# Substitutions in a minibinder against RecQ-mediated genome instability protein 2

The target was RecQ-mediated genome instability protein 2.

Target sequence: MAAPTDSLSVSGPTAVRLPRSPPIKVLAEQLRRDAEGGPGSWRLSRAAVGREPLELRAVWMQGTVVEAGGGVARLRDPSGSFSVRGLERVPRGRPCLVPGKYVMVMGVIQACSPEPCLQAVKMTDLSDNPLHESLWELEVEDLHRHIYSLDDVGTGD

Starting binder sequence: MELFILSLVKFIKFFLEDYIEEGNDEELKEFVRYIGKEYLKEYIKYYPNFDKVKEEFLKELKEKLKISDEVFEEFKKILN

Backbone model:
């Protein structure tokens, strides 16, 4: 096995992978109840409020780690539980795999019911500032009310 | 402070954290230009009072993220 060349590499700014569109912030229960579609085509149904479905290419979720092992973790947010897979491939993921840590996960939806599951792309420990947790539900609600609701669908309104 | 400002600052912080400690302003400016094109335009387009909260956002960036004046000016340019 060749030694990692990263210690000498010039893996500069191009090492940061940015998504093609902003991740959508969601709560676990939103995925469990309202998600439709499947791999490559997940959407959040908003038919109850008369809106077109919201595409979910990447999602941003936050929660407290309940249990972790084998590259998988189960997390809890204010609305419910969700699981996260692929953590063995996520940089900086290992310090986050401790029950009680409050974390952010950006990832791709694998399943939405009976419990949402993400394939992780990025995971970050948010435990150092309790406001991340205390404001999360309001942050998500505010985005869905004011930002995600302003998509210009059906401009004839 | 608007919760939308909190959301933007958290996003920027977690993508910039590796570069802030290194002080590499060119990489930070390149990243700022990219998020301006891909992220901030959606917030600006859909947030009806962004002009009113813009200065609060810039204040949080400078105070909370400890970015240099050069990187800070790049944020200001994108928000115009």
């Amino acid at each position: 096995m060749a030694a990692p060349t990263d210690s000498l590499s010039v893996s500069g700014p191009t090492a940061v992978r940015l998504p093609r569109s902003p991740p959508i912030k969601v709560l676990a229960e939103q995925l469990r109840r309202d998600a439709e579609g499947g791999p490559g085509s997940w959407r959040l149904s908003r038919a109850a409020v008369g809106r077109e479905p919201l595409e979910l290419r990447a999602v941003w979720m936050q929660g407290t780690v309940v249990e972790a092992g084998g590259g998988v973790a189960r997390l809890r947010d204010p609305s419910g539980s969700f699981s996260v897979r692929g953590l063995e491939r996520v940089p900086r993921g290992r310090p986050c795999l401790v029950p009680g840590k409050y974390v952010m996960v950006m990832g791709v939806i694998q399943a939405c019911s009976p419990e949402p599951c993400l394939q992780a792309v990025k995971m970050t420990d948010l435990s150092d500032n309790p406001l991340h947790e205390s404001l999360w539900e309001l942050e998500v609600e505010d985005l869905h009310r004011h930002i995600y609701s302003l998509d210009d669908v059906g401009t004839g309104d | 402070m608007e919760l939308f400002i909190l959301s933007l600052v958290k996003f920027i912080k977690f993508f910039l954290e590796d570069y802030i400690e290194e002080g590499n302003d060119e990489e930070l400016k390149e990243f700022v230009r990219y998020i301006g094109k891909e992220y901030l335009k959606e917030y600006i387009k859909y947030y009806p009072n962004f002009d009113k909260v813009k200065e609060e956002f810039l204040k949080e960036l400078k105070e909370k993220l400890k970015i240099s004046d050069e990187v800070f000016e790049e944020f200001k340019k994108i928000l115009n």

All structures and effects on binding described here were computed predictions, not laboratory measurements.

## Round 1: K10→M/E17→L/Y39→R

On binder helix 1, K10 formed a salt bridge with target E139, hydrogen-bonded to target Q62 and touched target H132, while E17 paired with target R92. On helix 2, Y39 lay against target P19, S21 and P22.

Against the starting design, these substitutions lost on predicted binding. The variant could not be placed reliably, but removing complementary charges was a plausible cause.

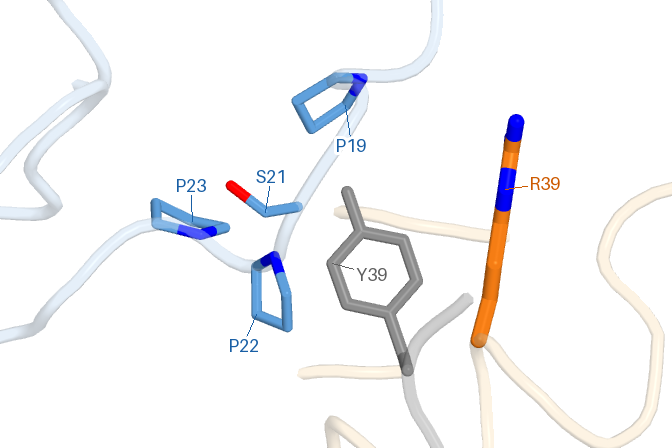
Y39→R overlaid on the earlier pose, with the old side chain gray, the new one orange and target P19, S21, P22 and P23 blue. Throughout, dashed lines are the polar contacts of just the one model drawn; the discussion ignores those that don't recur across predictions.

## Round 2: F11→I/D18→R/E30→F

On helix 1, F11 rested on target W60 and D18 paired with target R92; E30, on helix 2, had no lasting contact.

After these substitutions, the binder was predicted to bind far more loosely. Its position was uncertain, though arginine may have repelled target R92, and isoleucine may have covered the tryptophan poorly.

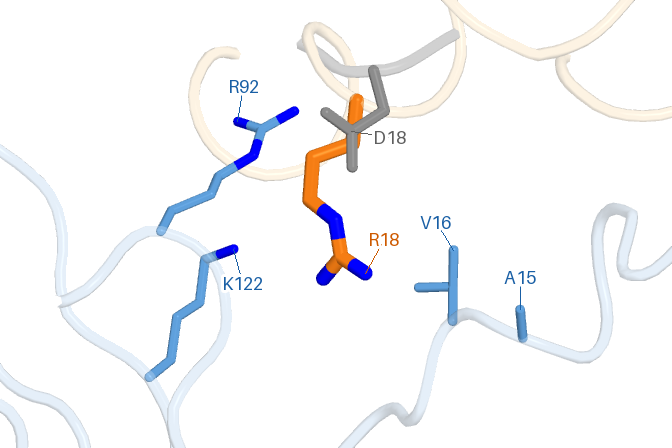
D18→R overlaid on the earlier pose, near target R92 and K122.

## Round 3: Y19→W/Y34→F

Binder Y19, on helix 1, touched target P13, and Y34, on helix 2, touched target L18.

Modelled affinity held steady, so the starting design remained the current lead. W19 met target S11 and F34 kept target L18, while binder F15 lost target P19. The hydroxyl of Y34 seemed dispensable.

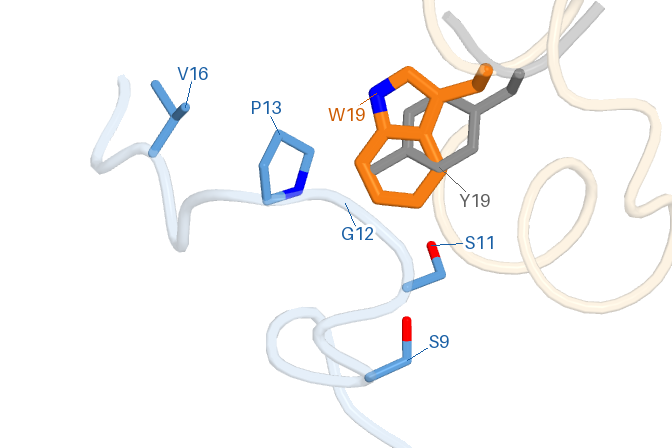
Y19→W near target S11, P13 and V16.

## Round 4: K10→T/D18→Q/P48→F

Binder K10 and D18 paired with target E139 and R92, respectively; loop residue P48 had no regular partner.

The prediction suggested that these substitutions hindered recognition of the target. No dependable pose emerged, but neutral threonine and glutamine could not have preserved the salt bridges.

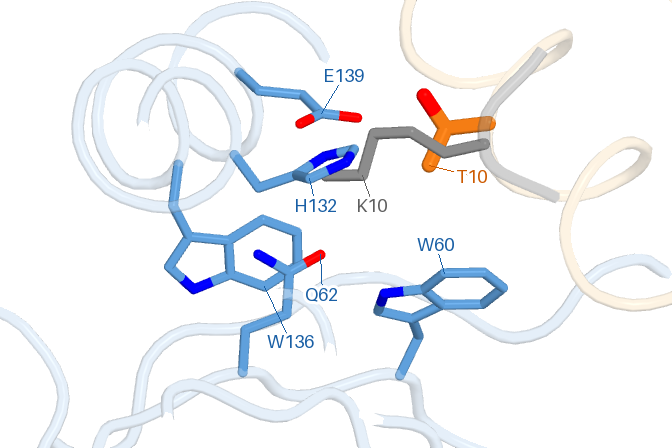
K10→T near target Q62, H132 and E139.

## Round 5: S7→F/D18→L/E38→A

On helix 1, S7 hydrogen-bonded to target K25 and E139, and D18 paired with target R92. E38, on helix 2, grazed target R20.

With these substitutions, the binder was expected to underperform the current lead. Its placement was unresolved; hydrophobic side chains probably suited these charged surroundings poorly.

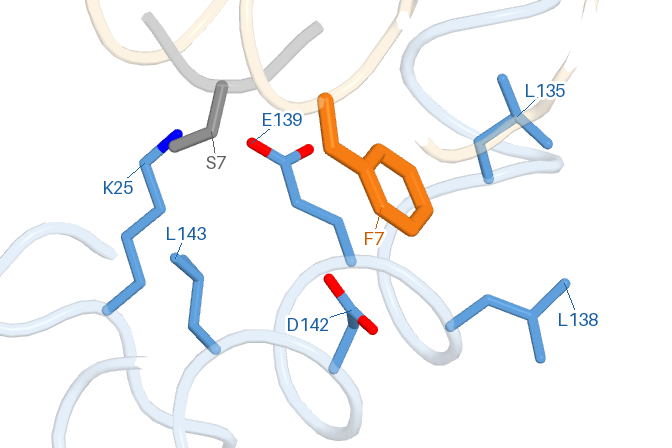
S7→F near target K25 and E139.

## Round 6: L6→Y/Y34→F/E42→L

L6, on helix 1, touched target L135. On helix 2, Y34 touched target L18 and E42 had no stable contact.

This variant beat the current lead on predicted binding, and all three substitutions were carried forward. Y6 kept target L135 while adding packing and a hydrogen bond with target H132. F34 stayed on target L18, and L42 found no partner. Tyrosine's ring and hydroxyl offered the likeliest explanation, although Y6 was not tested alone.

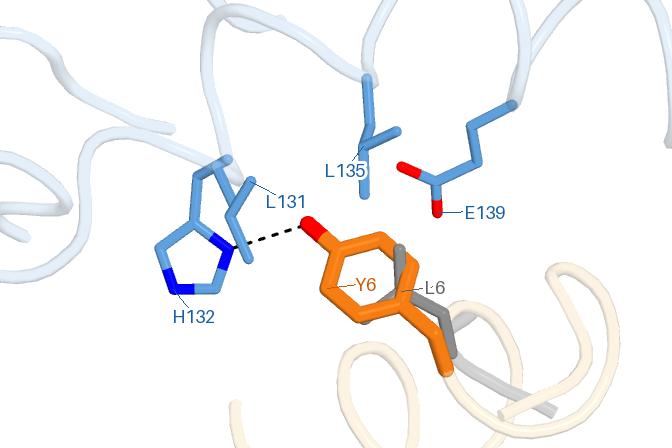
L6→Y near target H132 and L135.

## Round 7: S7→Q/Y46→G/F57→I

Binder S7 hydrogen-bonded to target K25 and E139, and Y46, on helix 2, covered target I147 and L150. F57, on helix 3, lay outside the interface.

Afterward, the binder was predicted to bind as before, and the substitutions were dropped. Q7 hydrogen-bonded to target K25 and D142, while G46 only brushed the surface. New hydrogen bonds elsewhere, including binder Y6 to target E139, may have offset the lost packing.

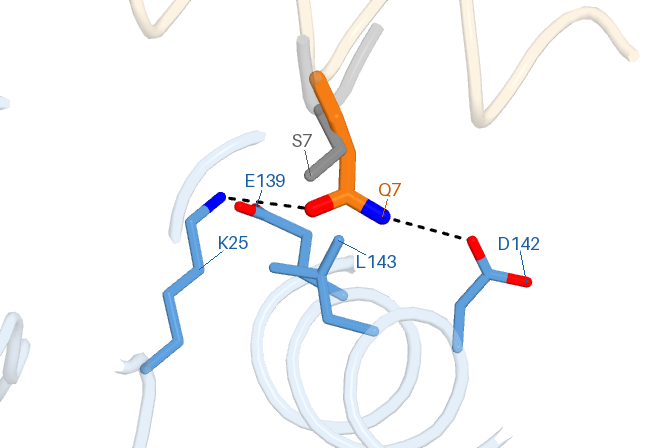
S7→Q near target K25, E139 and D142.

## Round 8: E27→Q/F34→V

On helix 2, E27 had no consistent partner and F34 leaned on target L18.

Computed affinity stayed level, leaving the current lead in place. Q27 met target G12, V34 met target V10, and binder K45 paired with target D152. Position 34 apparently did not require a ring.

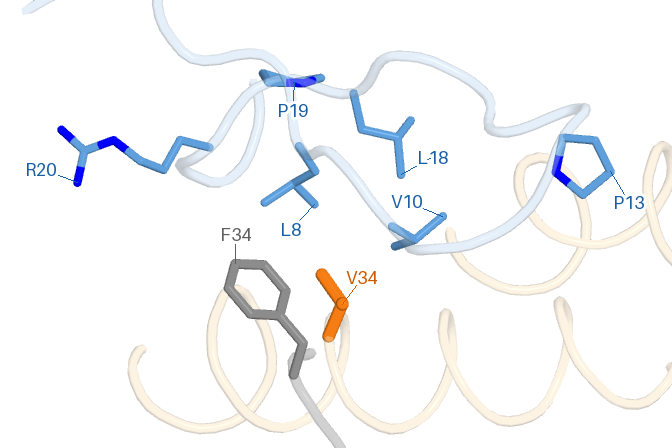
F34→V near target V10 and L18.

## Round 9: L3→F/Y43→S/Y46→L

L3, on helix 1, touched target L138, E139 and D142. On helix 2, Y43 and Y46 shared target I147, with Y46 also reaching target L150.

The model suggested that these substitutions impaired recognition. F3 added target L135 and L46 added target H146, but S43 scarcely reached target I147. The binder shifted, and S7 lost its hydrogen bond to target K25. Redistributing bulk may have disturbed how the helices sat.

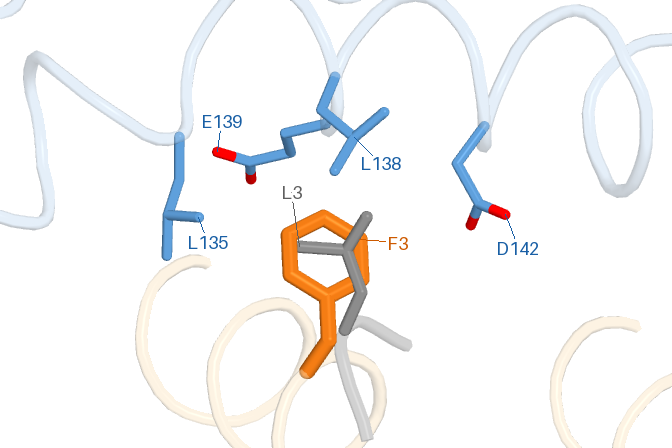
L3→F near target L135, L138, E139 and D142.

## Round 10: V9→I/F34→Y

V9, on helix 1, made no regular contact, while F34 touched target L18.

With this pair, the binder was expected to track the current lead closely, and neither was kept. I9 found no partner, and Y34 hydrogen-bonded to the backbone of target P19 and R20. Such bonds may merely have replaced bonds to water.

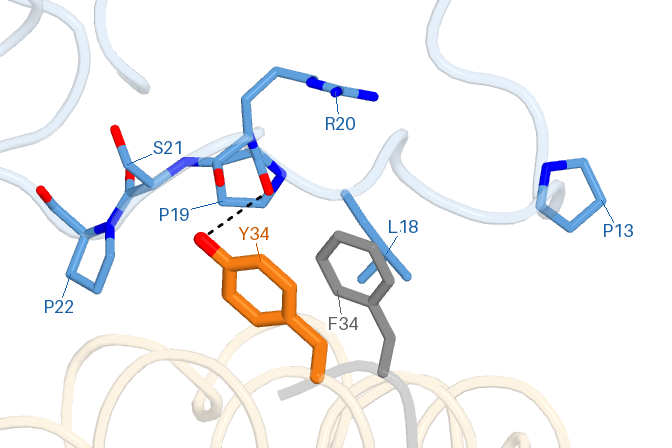
F34→Y near target L18, P19 and R20.

## Round 11: F14→L/D18→P/E30→P

F14, on helix 1, nestled among target W60, M104, K122 and T124. Binder D18 paired with target R92 and K122, and E30 skimmed target P13.

Against the current lead, this set lost on predicted binding. L14 still reached target W60 and M104, P18 touched target K122 without a salt bridge, and P30 had no partner. Lost charge and proline's tendency to break helices were both plausible causes.

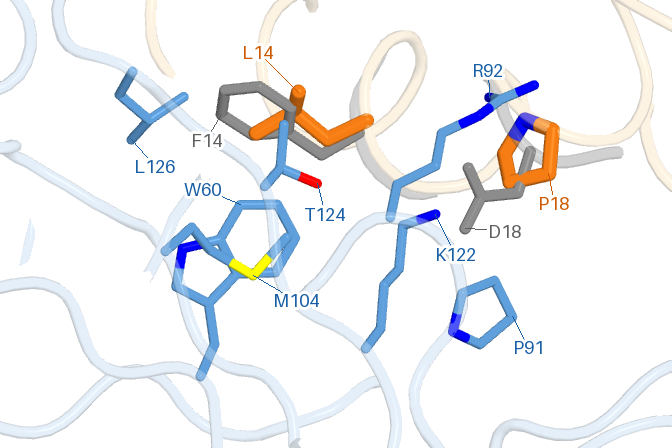
F14→L/D18→P near target W60, R92, M104 and K122.

## Round 12: F14→Y/L61→I

Binder F14 contacted target W60, M104, K122 and T124; L61, on helix 3, was outside the interface.

After these substitutions, the binder was predicted to bind tighter, and both entered the current lead. Y14 lay against target T124 and L126, with a backbone hydrogen bond to target K122. L14 had made that bond too, so it was an insufficient explanation. The ring's new fit or an internal effect of I61 may have helped.

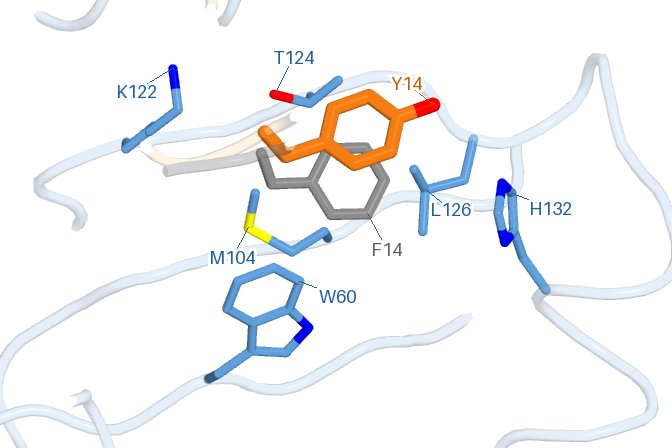
F14→Y near target K122, T124 and L126.

## Round 13: K10→Y/Y14→T/E21→Y

On helix 1, K10 engaged target W60, Q62, H132 and E139, Y14 covered target T124 and L126, and E21 paired with target R92.

Predicted affinity fell sharply. Y10 retained only target H132, T14 touched target W60 and T124, and Y21 had no partner. Binder E17 also lost target R92, suggesting that broken charge pairing contributed.

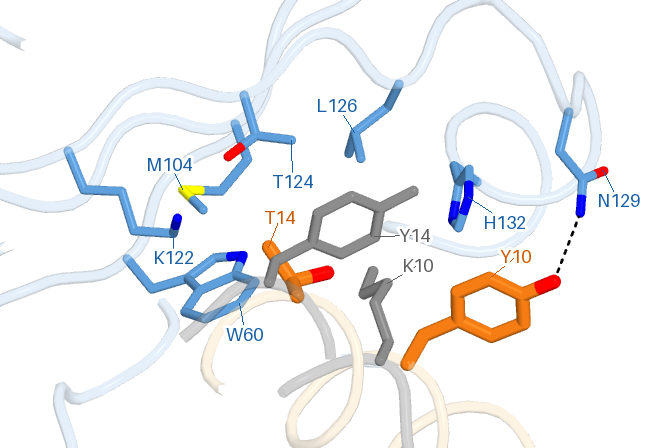
K10→Y/Y14→T near target W60, T124 and H132.

## Round 14: E38→N/Y46→G/F72→L

Binder E38 grazed target R20, while Y46 hydrogen-bonded to target H146 and touched target I147. F72, on helix 4, had no lasting contact.

The model suggested greatly enhanced recognition, and all three substitutions were carried forward. N38 settled against target R20, and G46 made only glancing contact. Nearby, binder L42 gained target P22, K45 gained target L150, and Y47 hydrogen-bonded to target D142. Removing the ring may have let its neighbors fit better. However, Y46→G had been part of a tie in round 7, so the accompanying substitutions probably mattered.

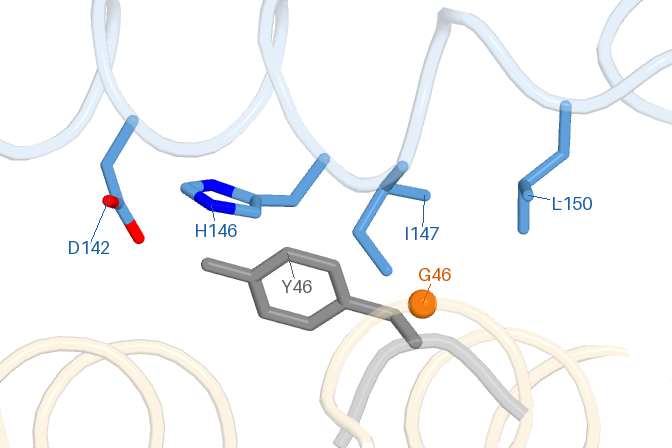
Y46→G near target H146, I147 and L150.

## Round 15: Y14→W/Y19→G

Binder Y14 rested on target T124 and L126, while Y19 brushed target V16 and L18.

With this pair, the binder was expected to fall far short of the current lead. W14 reached target W60, M104 and M106 and hydrogen-bonded to target T124, but binder E17 lost its bonds to target R92 and T124. G19 had no partner. Tryptophan may have crowded the polar network, or glycine may have loosened helix 1.

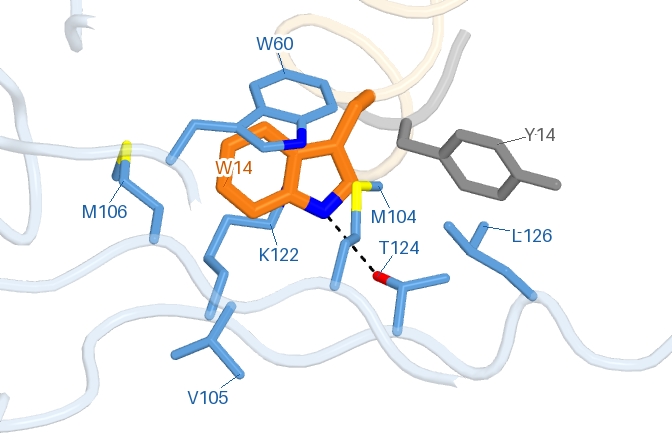
Y14→W near target W60, M104, M106 and T124.

## Round 16: F11→M/I35→L/G46→S

Binder F11 touched target P23 and W60. On helix 2, I35 had no partner and G46 skimmed target H146, I147 and L150.

This set lost to the current lead on computed binding. M11 kept only target W60, and S46 met target I147, while binder L42 and Y47 lost target P22 and D142, respectively. Either losing the ring at 11 or adding bulk at 46 could have been responsible.

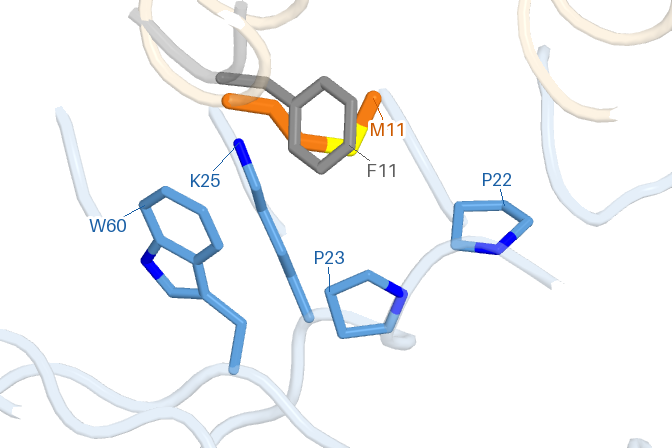
F11→M near target P23 and W60.

## Round 17: K10→R/E17→D/G46→Y

Binder K10 bonded to target Q62 and E139, and E17 to target R92, K122 and T124. G46 lay lightly against target H146, I147 and L150.

Afterward, the binder was predicted to bind much more loosely. R10 preserved lysine's contacts, but D17 merely grazed target R94, Y46 found no stable partner, and the binder shifted. Aspartate was perhaps too short despite its matching charge, and the restored ring may have displaced helix 2.

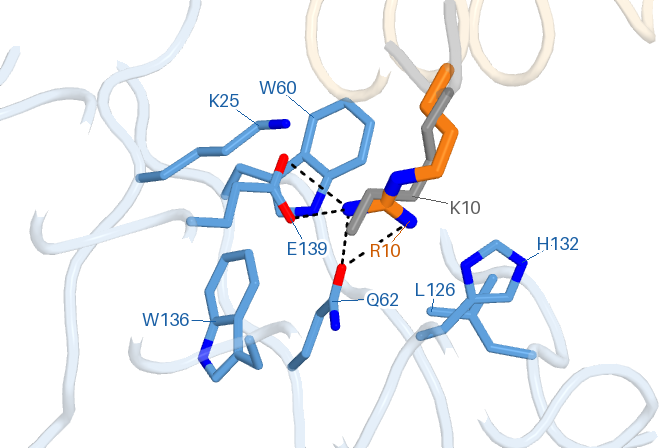
K10→R near target Q62, H132 and E139.

## The final design

The best design came from round 14 and was predicted to bind far better than the start, with a confidently modelled interface. It carried L6→Y/F14→Y/Y34→F/E38→N/E42→L/Y46→G/L61→I/F72→L.

Final sequence: MELFIYSLVKFIKYFLEDYIEEGNDEELKEFVRFIGKNYLKLYIKGYPNFDKVKEEFLKEIKEKLKISDEVLEEFKKILN

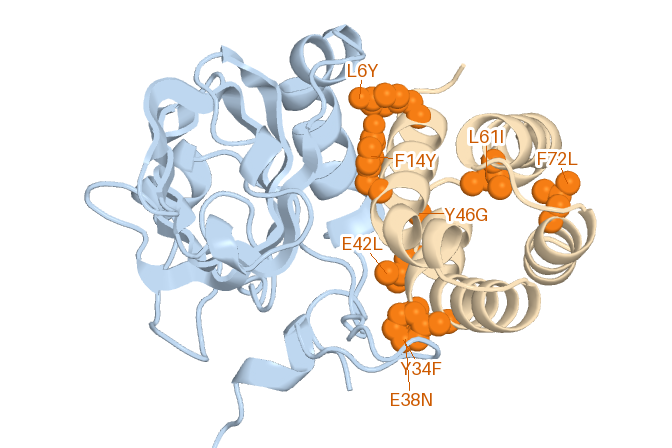
The final complex, with the target pale blue, the binder pale orange and side chains that differ from the start as orange spheres.

## What the target wanted from a binder

Because substitutions came in groups, preferences at individual positions remained inferences. On helix 1, the predictions favored complementary charges with sufficient reach: K10 facing target E139, and E17, D18 and E21 around target R92. They also favored a polar residue at 7 near target K25, tyrosine at 6 beside target H132, phenylalanine at 11 on target W60, and tyrosine at 14 over target T124 and L126.

In and just beyond helix 2, the favored design placed Y39 along target P19 to P22, and L42, Y43 and Y47 against the hydrophobic patch around target I147 and L150, with glycine at 46 apparently leaving them room. Binder F15 and F31, never varied, covered target L18, while position 34 tolerated phenylalanine, tyrosine or valine.

The predictions disfavored variants that removed the salt bridges of helix 1, shortened E17, put proline or glycine into that helix, stripped the rings from 11, 14 or 43, or enlarged 14 to tryptophan.